Side-chain substitutions in a nanobody designed against CutA1

The target was the CutA1 divalent ion tolerance protein from Pterygota.

Target sequence: MGDKIPTPYESGSNSVVFVTTPTKDAARKLARCITEHKLAACVNIIPQIESIYVWEGKVNEDSEYLMMIKTRTERIDELSKYVSENHPYSVAEVISLPIENGNLPYLNWIRETVPEKPVPK

Starting nanobody (VHH), numbered sequentially rather than by an antibody scheme: EVQLVESGGGLVEAGGSLRLSCVASGLTSNNYAMAWFRQVPGQEREFVSHIVWNNGITYYADSVKGRFTISRDNAKNAMYLQMNELKPDDTAVYYCAASTHIRYIKGDEERISFWGQGTQVTVSS

Predicted structure:
């Protein structure tokens, strides 16, 4: 077998990004757009989450959708900008956690699917 | 102190057009939505349209899609509603509204933070 030795995964080089939306259609539209623009490898859409928070001294409760996005950490700023510009809320939630470890074939798939940040000319 | 001042209402024949304006003062960031609602006396207030101020995304009630266009002018802190192909059923008091709630979505009257005084639109047959 003349296979290459796989590149080891560098901890934190991929991230999980969370975005909440008020509707399934908003979640689906954003998910399709960011994957088509190669800003994300995969988006899981988790329906029927409940959000409980304080706003202006009152407890608020909303039913929302949670997008769980897998992408390269270096592309998060671009992803956040895109989501903010296309989100139904006045202030979109875009927060992330670095992926410490995982199975190498999947982590490599993220890397192969999401291009590196373009080099400025 | 936030103030919303509507103008541009009036009497117009069916099929005609009007343009409503709302000038906002006292909103200190772009993290809000501005909306138009309308109300016929004795009836509940009805959502017409809104715009997310920071990114310009617009939403419309089904009854006005294709006839009304909401827009903004950041330099003048003004929102507009261009109303074309007006029908007698469009007769109402039109209210400018603003929401500073970060989770405002169309038609959510309970999350409106500020209301204007209203401007009368009357469409005659």
């Amino acid at each position: 077998m003349g296979d290459k030795i796989p590149t080891p995964y560098e901890s934190g080089s991929n991230s999980v990004v969370f975005v909440t939306t008020p509707t399934k259609d908003a979640a689906r539209k954003l998910a399709r757009c960011i994957t088509e623009h190669k800003l994300a490898a995969c988006v899981n859409i988790i329906p029927q989450i409940e959000s409980i928070y304080v706003w202006e001294g009152k407890v608020n409760e909303d039913s929302e959708y949670l997008m769980m996005i897998k992408t390269r950490t270096e592309r998060i700023d671009e992803l956040s900008k895109y989501v903010s510009e296309n989100h139904p809320y006045s202030v979109a939630e875009v927060i992330s956690l670095p992926i410490e470890n995982g199975n190498l074939p999947y982590l490599n798939w993220i890397r192969e699917t999401v291009p590196e940040k373009p080099v400025p000319k | 102190e936030v103030q919303l001042v509507e103008s541009g209402g009036g009497l117009v024949e069916a099929g005609g057009s009007l343009r409503l304006s709302c000038v906002a003062s006292g909103l200190t960031s772009n993290n809000y939505a501005m909306a138009w609602f309308r109300q016929v006396p004795g009836q509940e207030r009805e959502f017409v349209s809104h715009i997310v101020w920071n990114n310009g995304i617009t939403y419309y009630a089904d009854s006005v899609k294709g006839r009304f266009t909401i827009s903004r002018d950041n330099a003048k802190n003004a929102m507009y509603l261009q109303m074309n192909e007006l029908k007698p059923d469009d007769t109402a008091v039109y209210y400018c509204a603003a929401s500073t709630h970060i989770r405002y979505i169309k038609g959510d009257e309970e999350r409106i933070s500020f209301w204007g005084q209203g401007t009368q639109v009357t469409v005659s047959s």

All structures and changes in binding were predicted computationally, and none was tested by experiment.

The first candidate carried I102A in CDR3, and predicted binding was improved. The binder's Ile102 had rested against target Trp55 and Val91. Alanine kept these contacts and added a backbone-to-backbone hydrogen bond with target Ser90, suggesting that a smaller side chain let the main chains approach more closely. Binder Tyr32 also settled against target Trp55, Ser90 and Val91, while binder Asn31 and Arg103 lost their packing against target Val91 and Glu64, respectively. I102A was carried forward.

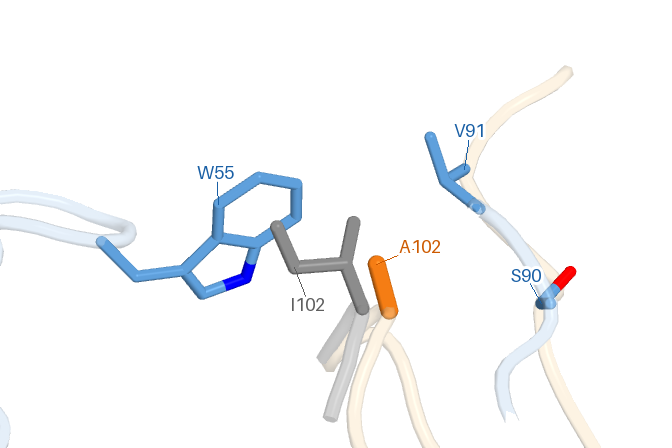
I102A with target Trp55, Ser90 and Val91, showing the old side chain in gray, the new one in orange and target residues in blue. In every panel, a dashed line is a polar contact in that particular model; only those that persist from model to model count as bonds in the text.

Combining Y32L in CDR1 with R111Y in CDR3 greatly reduced predicted binding. In the best design so far, binder Tyr32 lay against target Trp55, Ser90 and Val91, and binder Arg111 hydrogen-bonded to target Tyr53 and Asn60 and formed a salt bridge with Asp62. The candidate could not be placed reliably on the target, so its contacts were unknown. Losing either the aromatic ring at 32 or the positive charge at 111 may have contributed, and neither substitution was kept.

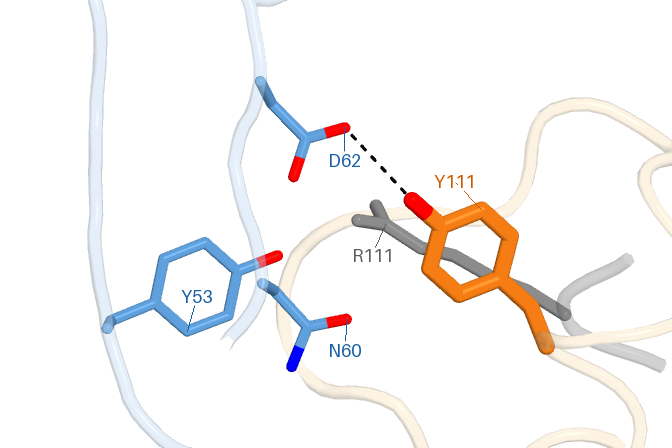
R111Y with target Tyr53, Asn60 and Asp62.

With N54S in CDR2 and R103K in CDR3, predicted binding was improved. Binder Ser54 kept the hydrogen bond to the backbone of target Ser90 but lost the one asparagine had made to its side chain. Binder Lys103 preserved the salt bridge to target Glu64 and the contacts with Tyr53 and Tyr89, and also packed against Glu64; the slimmer lysine may have fitted better beside these rings. Binder Ala102 gained a main-chain hydrogen bond with target Val91, and binder Asn31 returned to Val91 as Tyr32 gave up its packing. Both substitutions were retained, although their contributions could not be separated.

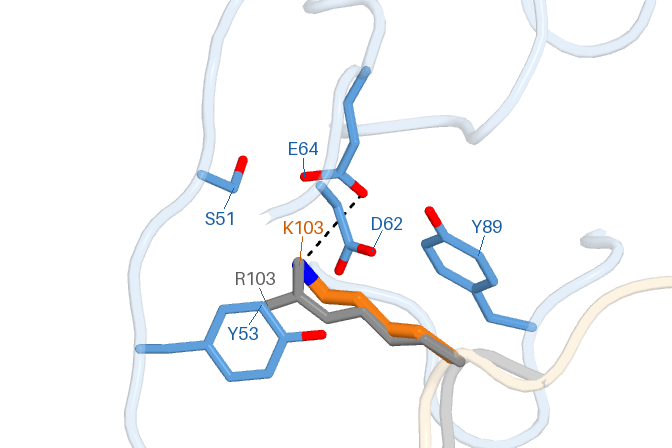
R103K with target Ser51, Tyr53, Asp62, Glu64 and Tyr89.

The next candidate paired N31T in CDR1 with Y104W in CDR3 and showed a large reduction in predicted binding. Binder Asn31 had touched target Val91, whereas threonine made no lasting contact. Binder Tyr104 had only grazed target Pro88 and Tyr89, and tryptophan grazed Pro88 alone. Although binder Tyr32 and Val52 gained packing around target Ser90, the main-chain bond from binder Ala102 to target Val91 disappeared, which suggested a poorer fit along this target loop. The pair was discarded.

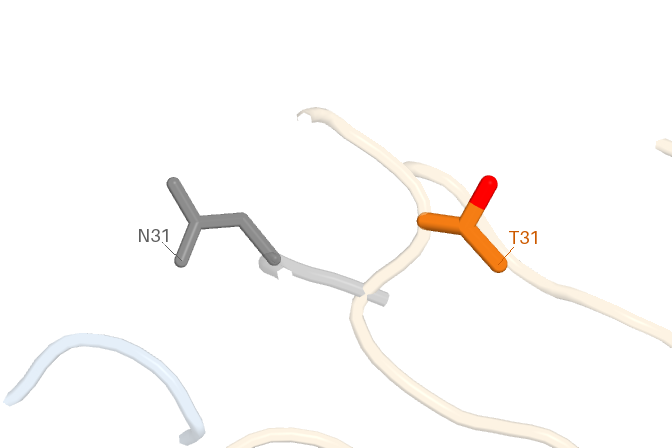
N31T, with the old binder laid onto the new pose and no target residue near enough to be drawn.

Y104V and R111I, both in CDR3, strongly reduced predicted binding. No dependable model of the complex emerged. Isoleucine could not supply the hydrogen bonds and salt bridge that binder Arg111 had made with target Tyr53, Asn60 and Asp62. Binder Tyr104 had scarcely met the target, but its ring may have supported the shape of CDR3. Either loss could have mattered, and the best design so far stood.

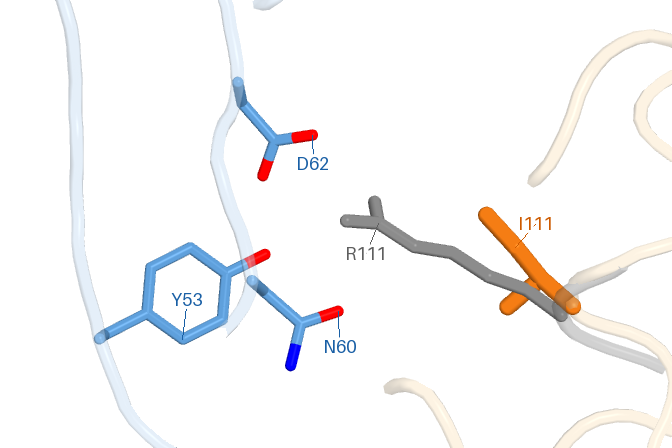
R111I with target Tyr53, Asn60 and Asp62, the candidate being laid onto the earlier design's pose.

When the adjacent CDR1 substitutions Y32T and A33T were introduced, predicted binding was much reduced. The backbone of binder Tyr32 had hydrogen-bonded to target Ser90, but Thr32 had no persistent contact. Binder Thr33 formed a hydrogen bond to Ser90, which alanine had only brushed. Binder Val52 and Ala102 also gained contacts with that serine, while binder Tyr59 left target Pro88. The added interactions around Ser90 apparently did not offset the losses, and the candidate was set aside.

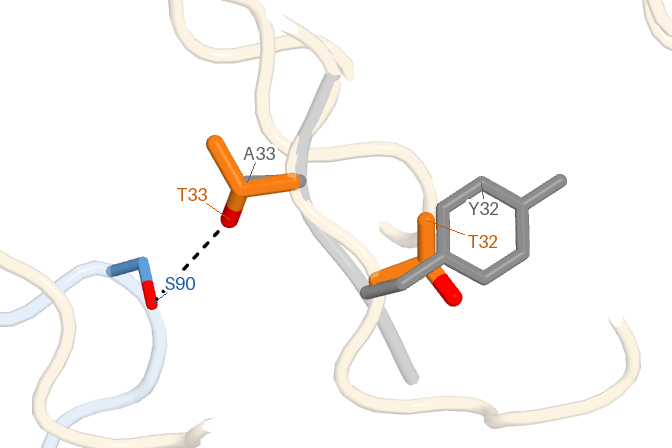
A33T and Y32T with target Ser90, the old binder being laid onto the new pose.

K103M, made alone in CDR3, sharply reduced predicted binding. Methionine still lay against target Tyr53 and Tyr89, but lost the lysine's salt bridge and packing with Glu64. Because the side chains are similar in length, the missing charge was the likeliest cause. Contacts around target Ser90 and Val91 also rearranged, including loss of the main-chain bond between binder Ala102 and Val91. Lys103 stayed in the binder.

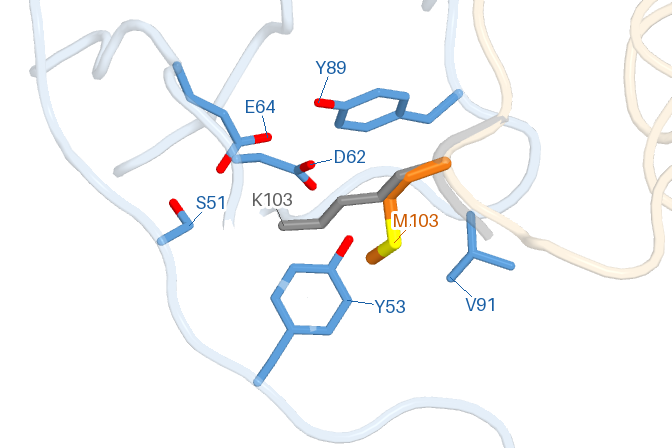
K103M with target Ser51, Tyr53, Asp62, Glu64, Tyr89 and Val91.

For S54A in CDR2 together with R111L in CDR3, predicted binding was reduced. Lacking a hydroxyl, binder Ala54 lost the hydrogen bond to the backbone of target Ser90. Binder Leu111 merely skimmed target Asn60, where arginine had bonded to Tyr53, Asn60 and Asp62. A hydrocarbon side chain probably suited this polar patch poorly, although its effect was not isolated. A new hydrogen bond from binder His101 to target Tyr53 did not compensate, and neither substitution was adopted.

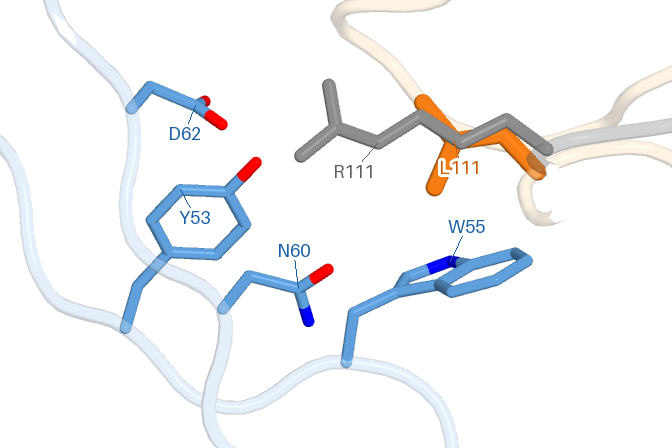
R111L with target Tyr53, Trp55, Asn60 and Asp62.

The CDR2 pair S54R and N55D greatly reduced predicted binding and was not kept. Binder Ser54 had bonded to the backbone of target Ser90, while binder Asn55 had bonded to the backbone of target Ser84 and His87 and rested against Glu85, at the end of a helix. The candidate had no trustworthy bound arrangement to inspect. Aspartate was a plausible cause, since its side chain cannot donate hydrogen bonds to backbone carbonyls and would bring a negative charge near Glu85.

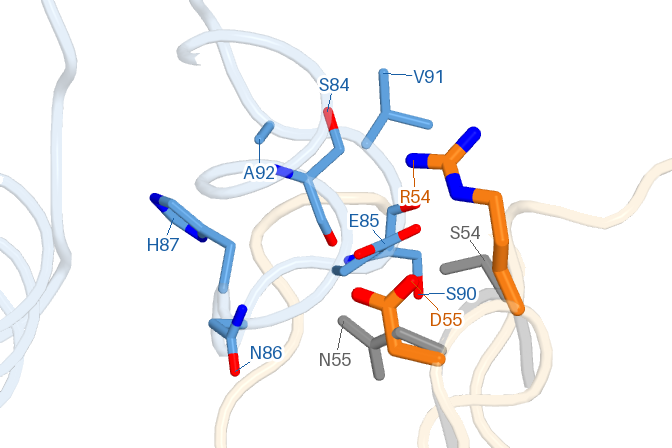
N55D and S54R, laid onto the earlier design's pose, with target Ser84, Glu85, Asn86, His87, Ser90, Val91 and Ala92.

Y59T in CDR2 and R111K in CDR3 left predicted binding essentially unchanged. Binder Thr59 gave up the tyrosine's contact with target Pro88. Binder Lys111 lost the hydrogen bonds to target Tyr53 and Asn60 but maintained the salt bridge with Asp62. This suggested that charge was the main requirement at 111 and that the ring at 59 was dispensable. With no clear gain, the best design so far was not replaced.

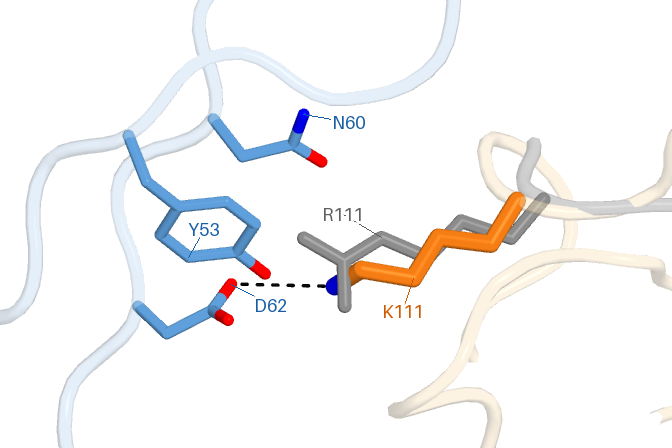
R111K with target Tyr53, Asn60 and Asp62.

The single CDR1 substitution N31W caused a large reduction in predicted binding. Tryptophan lost the asparagine's contact with target Val91 and found no stable partner. Binder Tyr32 lost its backbone bond to target Ser90, and binder Asn55 lost its contacts with target Ser84 and Glu85, although binder Tyr32, Val52 and Ile57 gained packing. The bulky ring therefore seemed to shift how both CDR1 and CDR2 sat on the target, and Asn31 was retained.

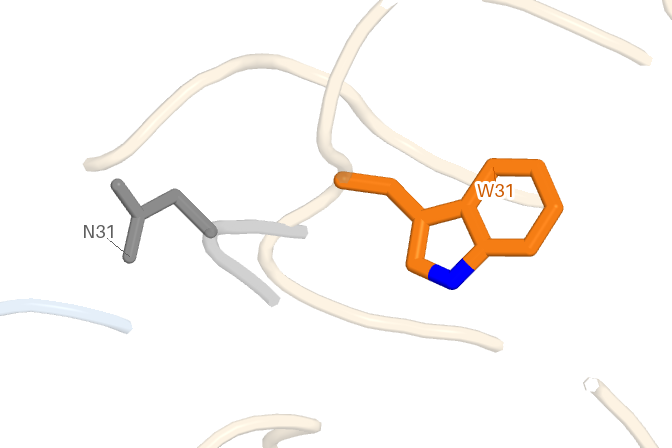
N31W, with the old binder laid onto the new pose and no target residue within drawing range.

With V52F and Y59W in CDR2, predicted binding was severely reduced. Binder Val52 had sat just within reach of target Pro88, Tyr89 and Ser90, and binder Tyr59 had leaned on Pro88. Enlarging both side chains may have crowded this loop, but the modeled complex was too uncertain to show it. The candidate was dropped.

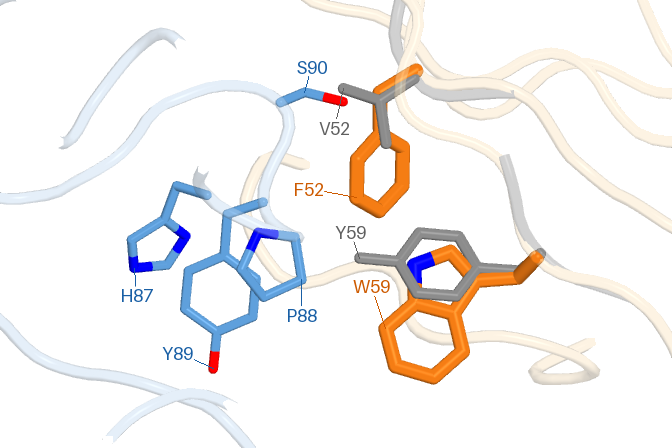
V52F and Y59W, laid onto the earlier design's pose, with target His87, Pro88, Tyr89 and Ser90.

A33F in CDR1 combined with Y59R in CDR2 also gave greatly reduced predicted binding. The binder's position on the target could not be established. Binder Ala33 had been in marginal contact with target Ser90, where a phenyl ring may not have had room, and arginine replaced the ring that had met target Pro88. The earlier tolerance of Thr59 pointed tentatively to position 33. Neither substitution was carried forward.

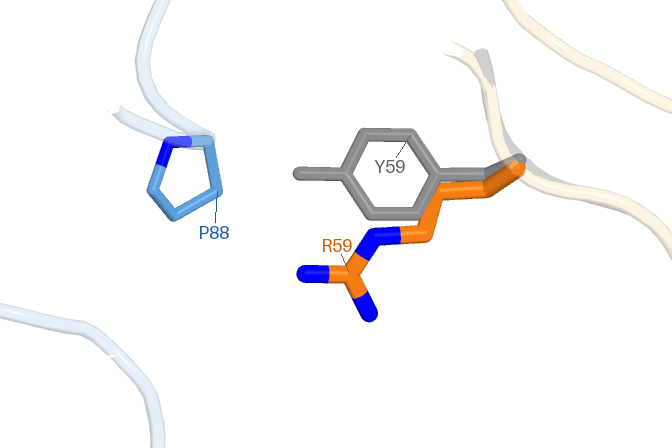
Y59R with target Pro88, the candidate being laid onto the earlier design's pose.

H101Y and A102M, neighbors in CDR3, reduced predicted binding. Binder Tyr101 kept the histidine's packing against target Tyr53 and Trp55 but hydrogen-bonded to Tyr53 instead of Asn60. Binder Met102 preserved the alanine's contacts with target Ser90 and Val91 and also reached Trp55. Elsewhere, target Asp62 exchanged its salt bridge with binder Arg111 for one with Lys103, and hydrogen bonds from binder Arg111 to target Tyr53 and binder Thr100 to target Glu56 were lost. The larger residues may have disturbed this polar network, and they were not retained.

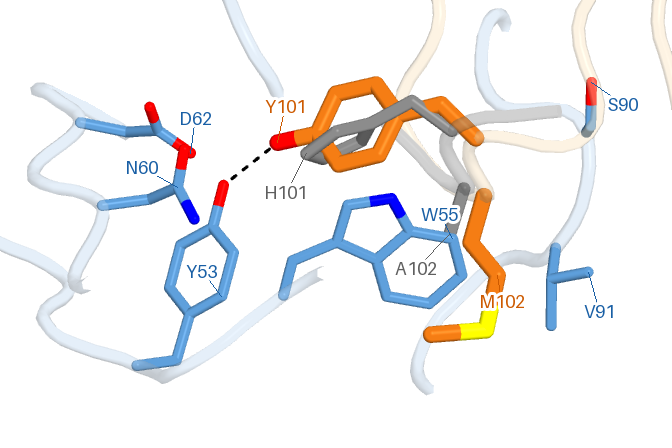
A102M and H101Y with target Tyr53, Trp55, Asn60, Asp62, Ser90 and Val91.

When S54R in CDR2 was paired with I105T in CDR3, predicted binding was improved, and both substitutions were kept. Binder Arg54 only brushed target Ser90, losing the serine's hydrogen bond to its backbone, while binder Thr105 lay against target Pro22 and Tyr89 as isoleucine had. Binder Arg111 also lost its hydrogen bond to target Tyr53. These contacts did not explain the gain, and neither substitution could be credited alone. The tolerance of Arg54 did, however, further implicate N55D in the earlier candidate that contained both.

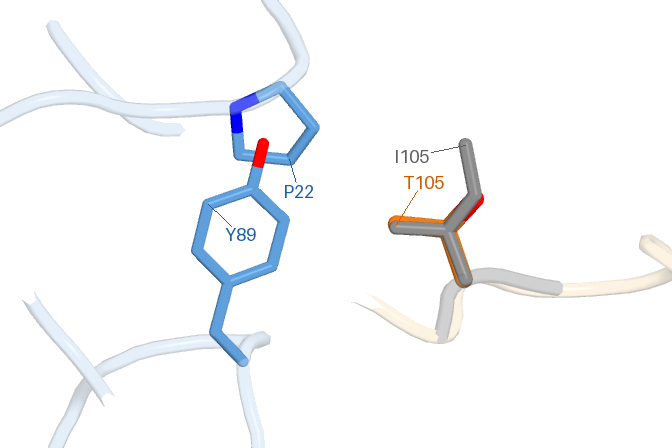
I105T with target Pro22 and Tyr89.

This last candidate was the best overall. It differed from the starting nanobody by N54R, I102A, R103K and I105T, had a confidently modeled interface, and showed greatly improved predicted binding relative to the start.

Final sequence: EVQLVESGGGLVEAGGSLRLSCVASGLTSNNYAMAWFRQVPGQEREFVSHIVWRNGITYYADSVKGRFTISRDNAKNAMYLQMNELKPDDTAVYYCAASTHAKYTKGDEERISFWGQGTQVTVSS

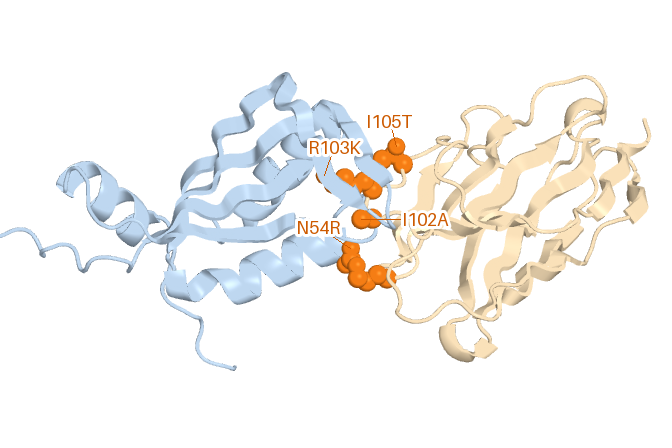
The final complex, with the target in pale blue, the binder in pale orange and side chains that differ from the start as orange spheres.

Overall, the predictions favored an interface built around CDR3. Alanine at binder position 102 appeared to allow main-chain pairing with target Ser90 and Val91, beside binder His101, which met target Tyr53, Trp55 and Asn60. Positive side chains were favored opposite the target's acidic strand residues: lysine at 103 facing Glu64 and, on evidence from paired substitutions, arginine or lysine at 111 facing Asp62. Threonine at 105 sufficed to contact target Pro22 and Tyr89. In the other loops, the favored designs kept binder Asn31 and Tyr32 beside target Val91 and Ser90, and the neutral amide of binder Asn55 against the backbone of target Ser84 and His87. Binder positions 54 and 59 accepted some variation.

The predictions most directly disfavored removing the charge at binder position 103 or placing tryptophan at 31. Less certainly, because the substitutions came in pairs, they argued against uncharged residues at 111, an acid at 55, replacing Tyr32 or Tyr104, enlarging 101 and 102 together, and adding aromatic bulk at 33 or 52, where compact side chains seemed to leave room for the target's Pro88 to Val91 loop.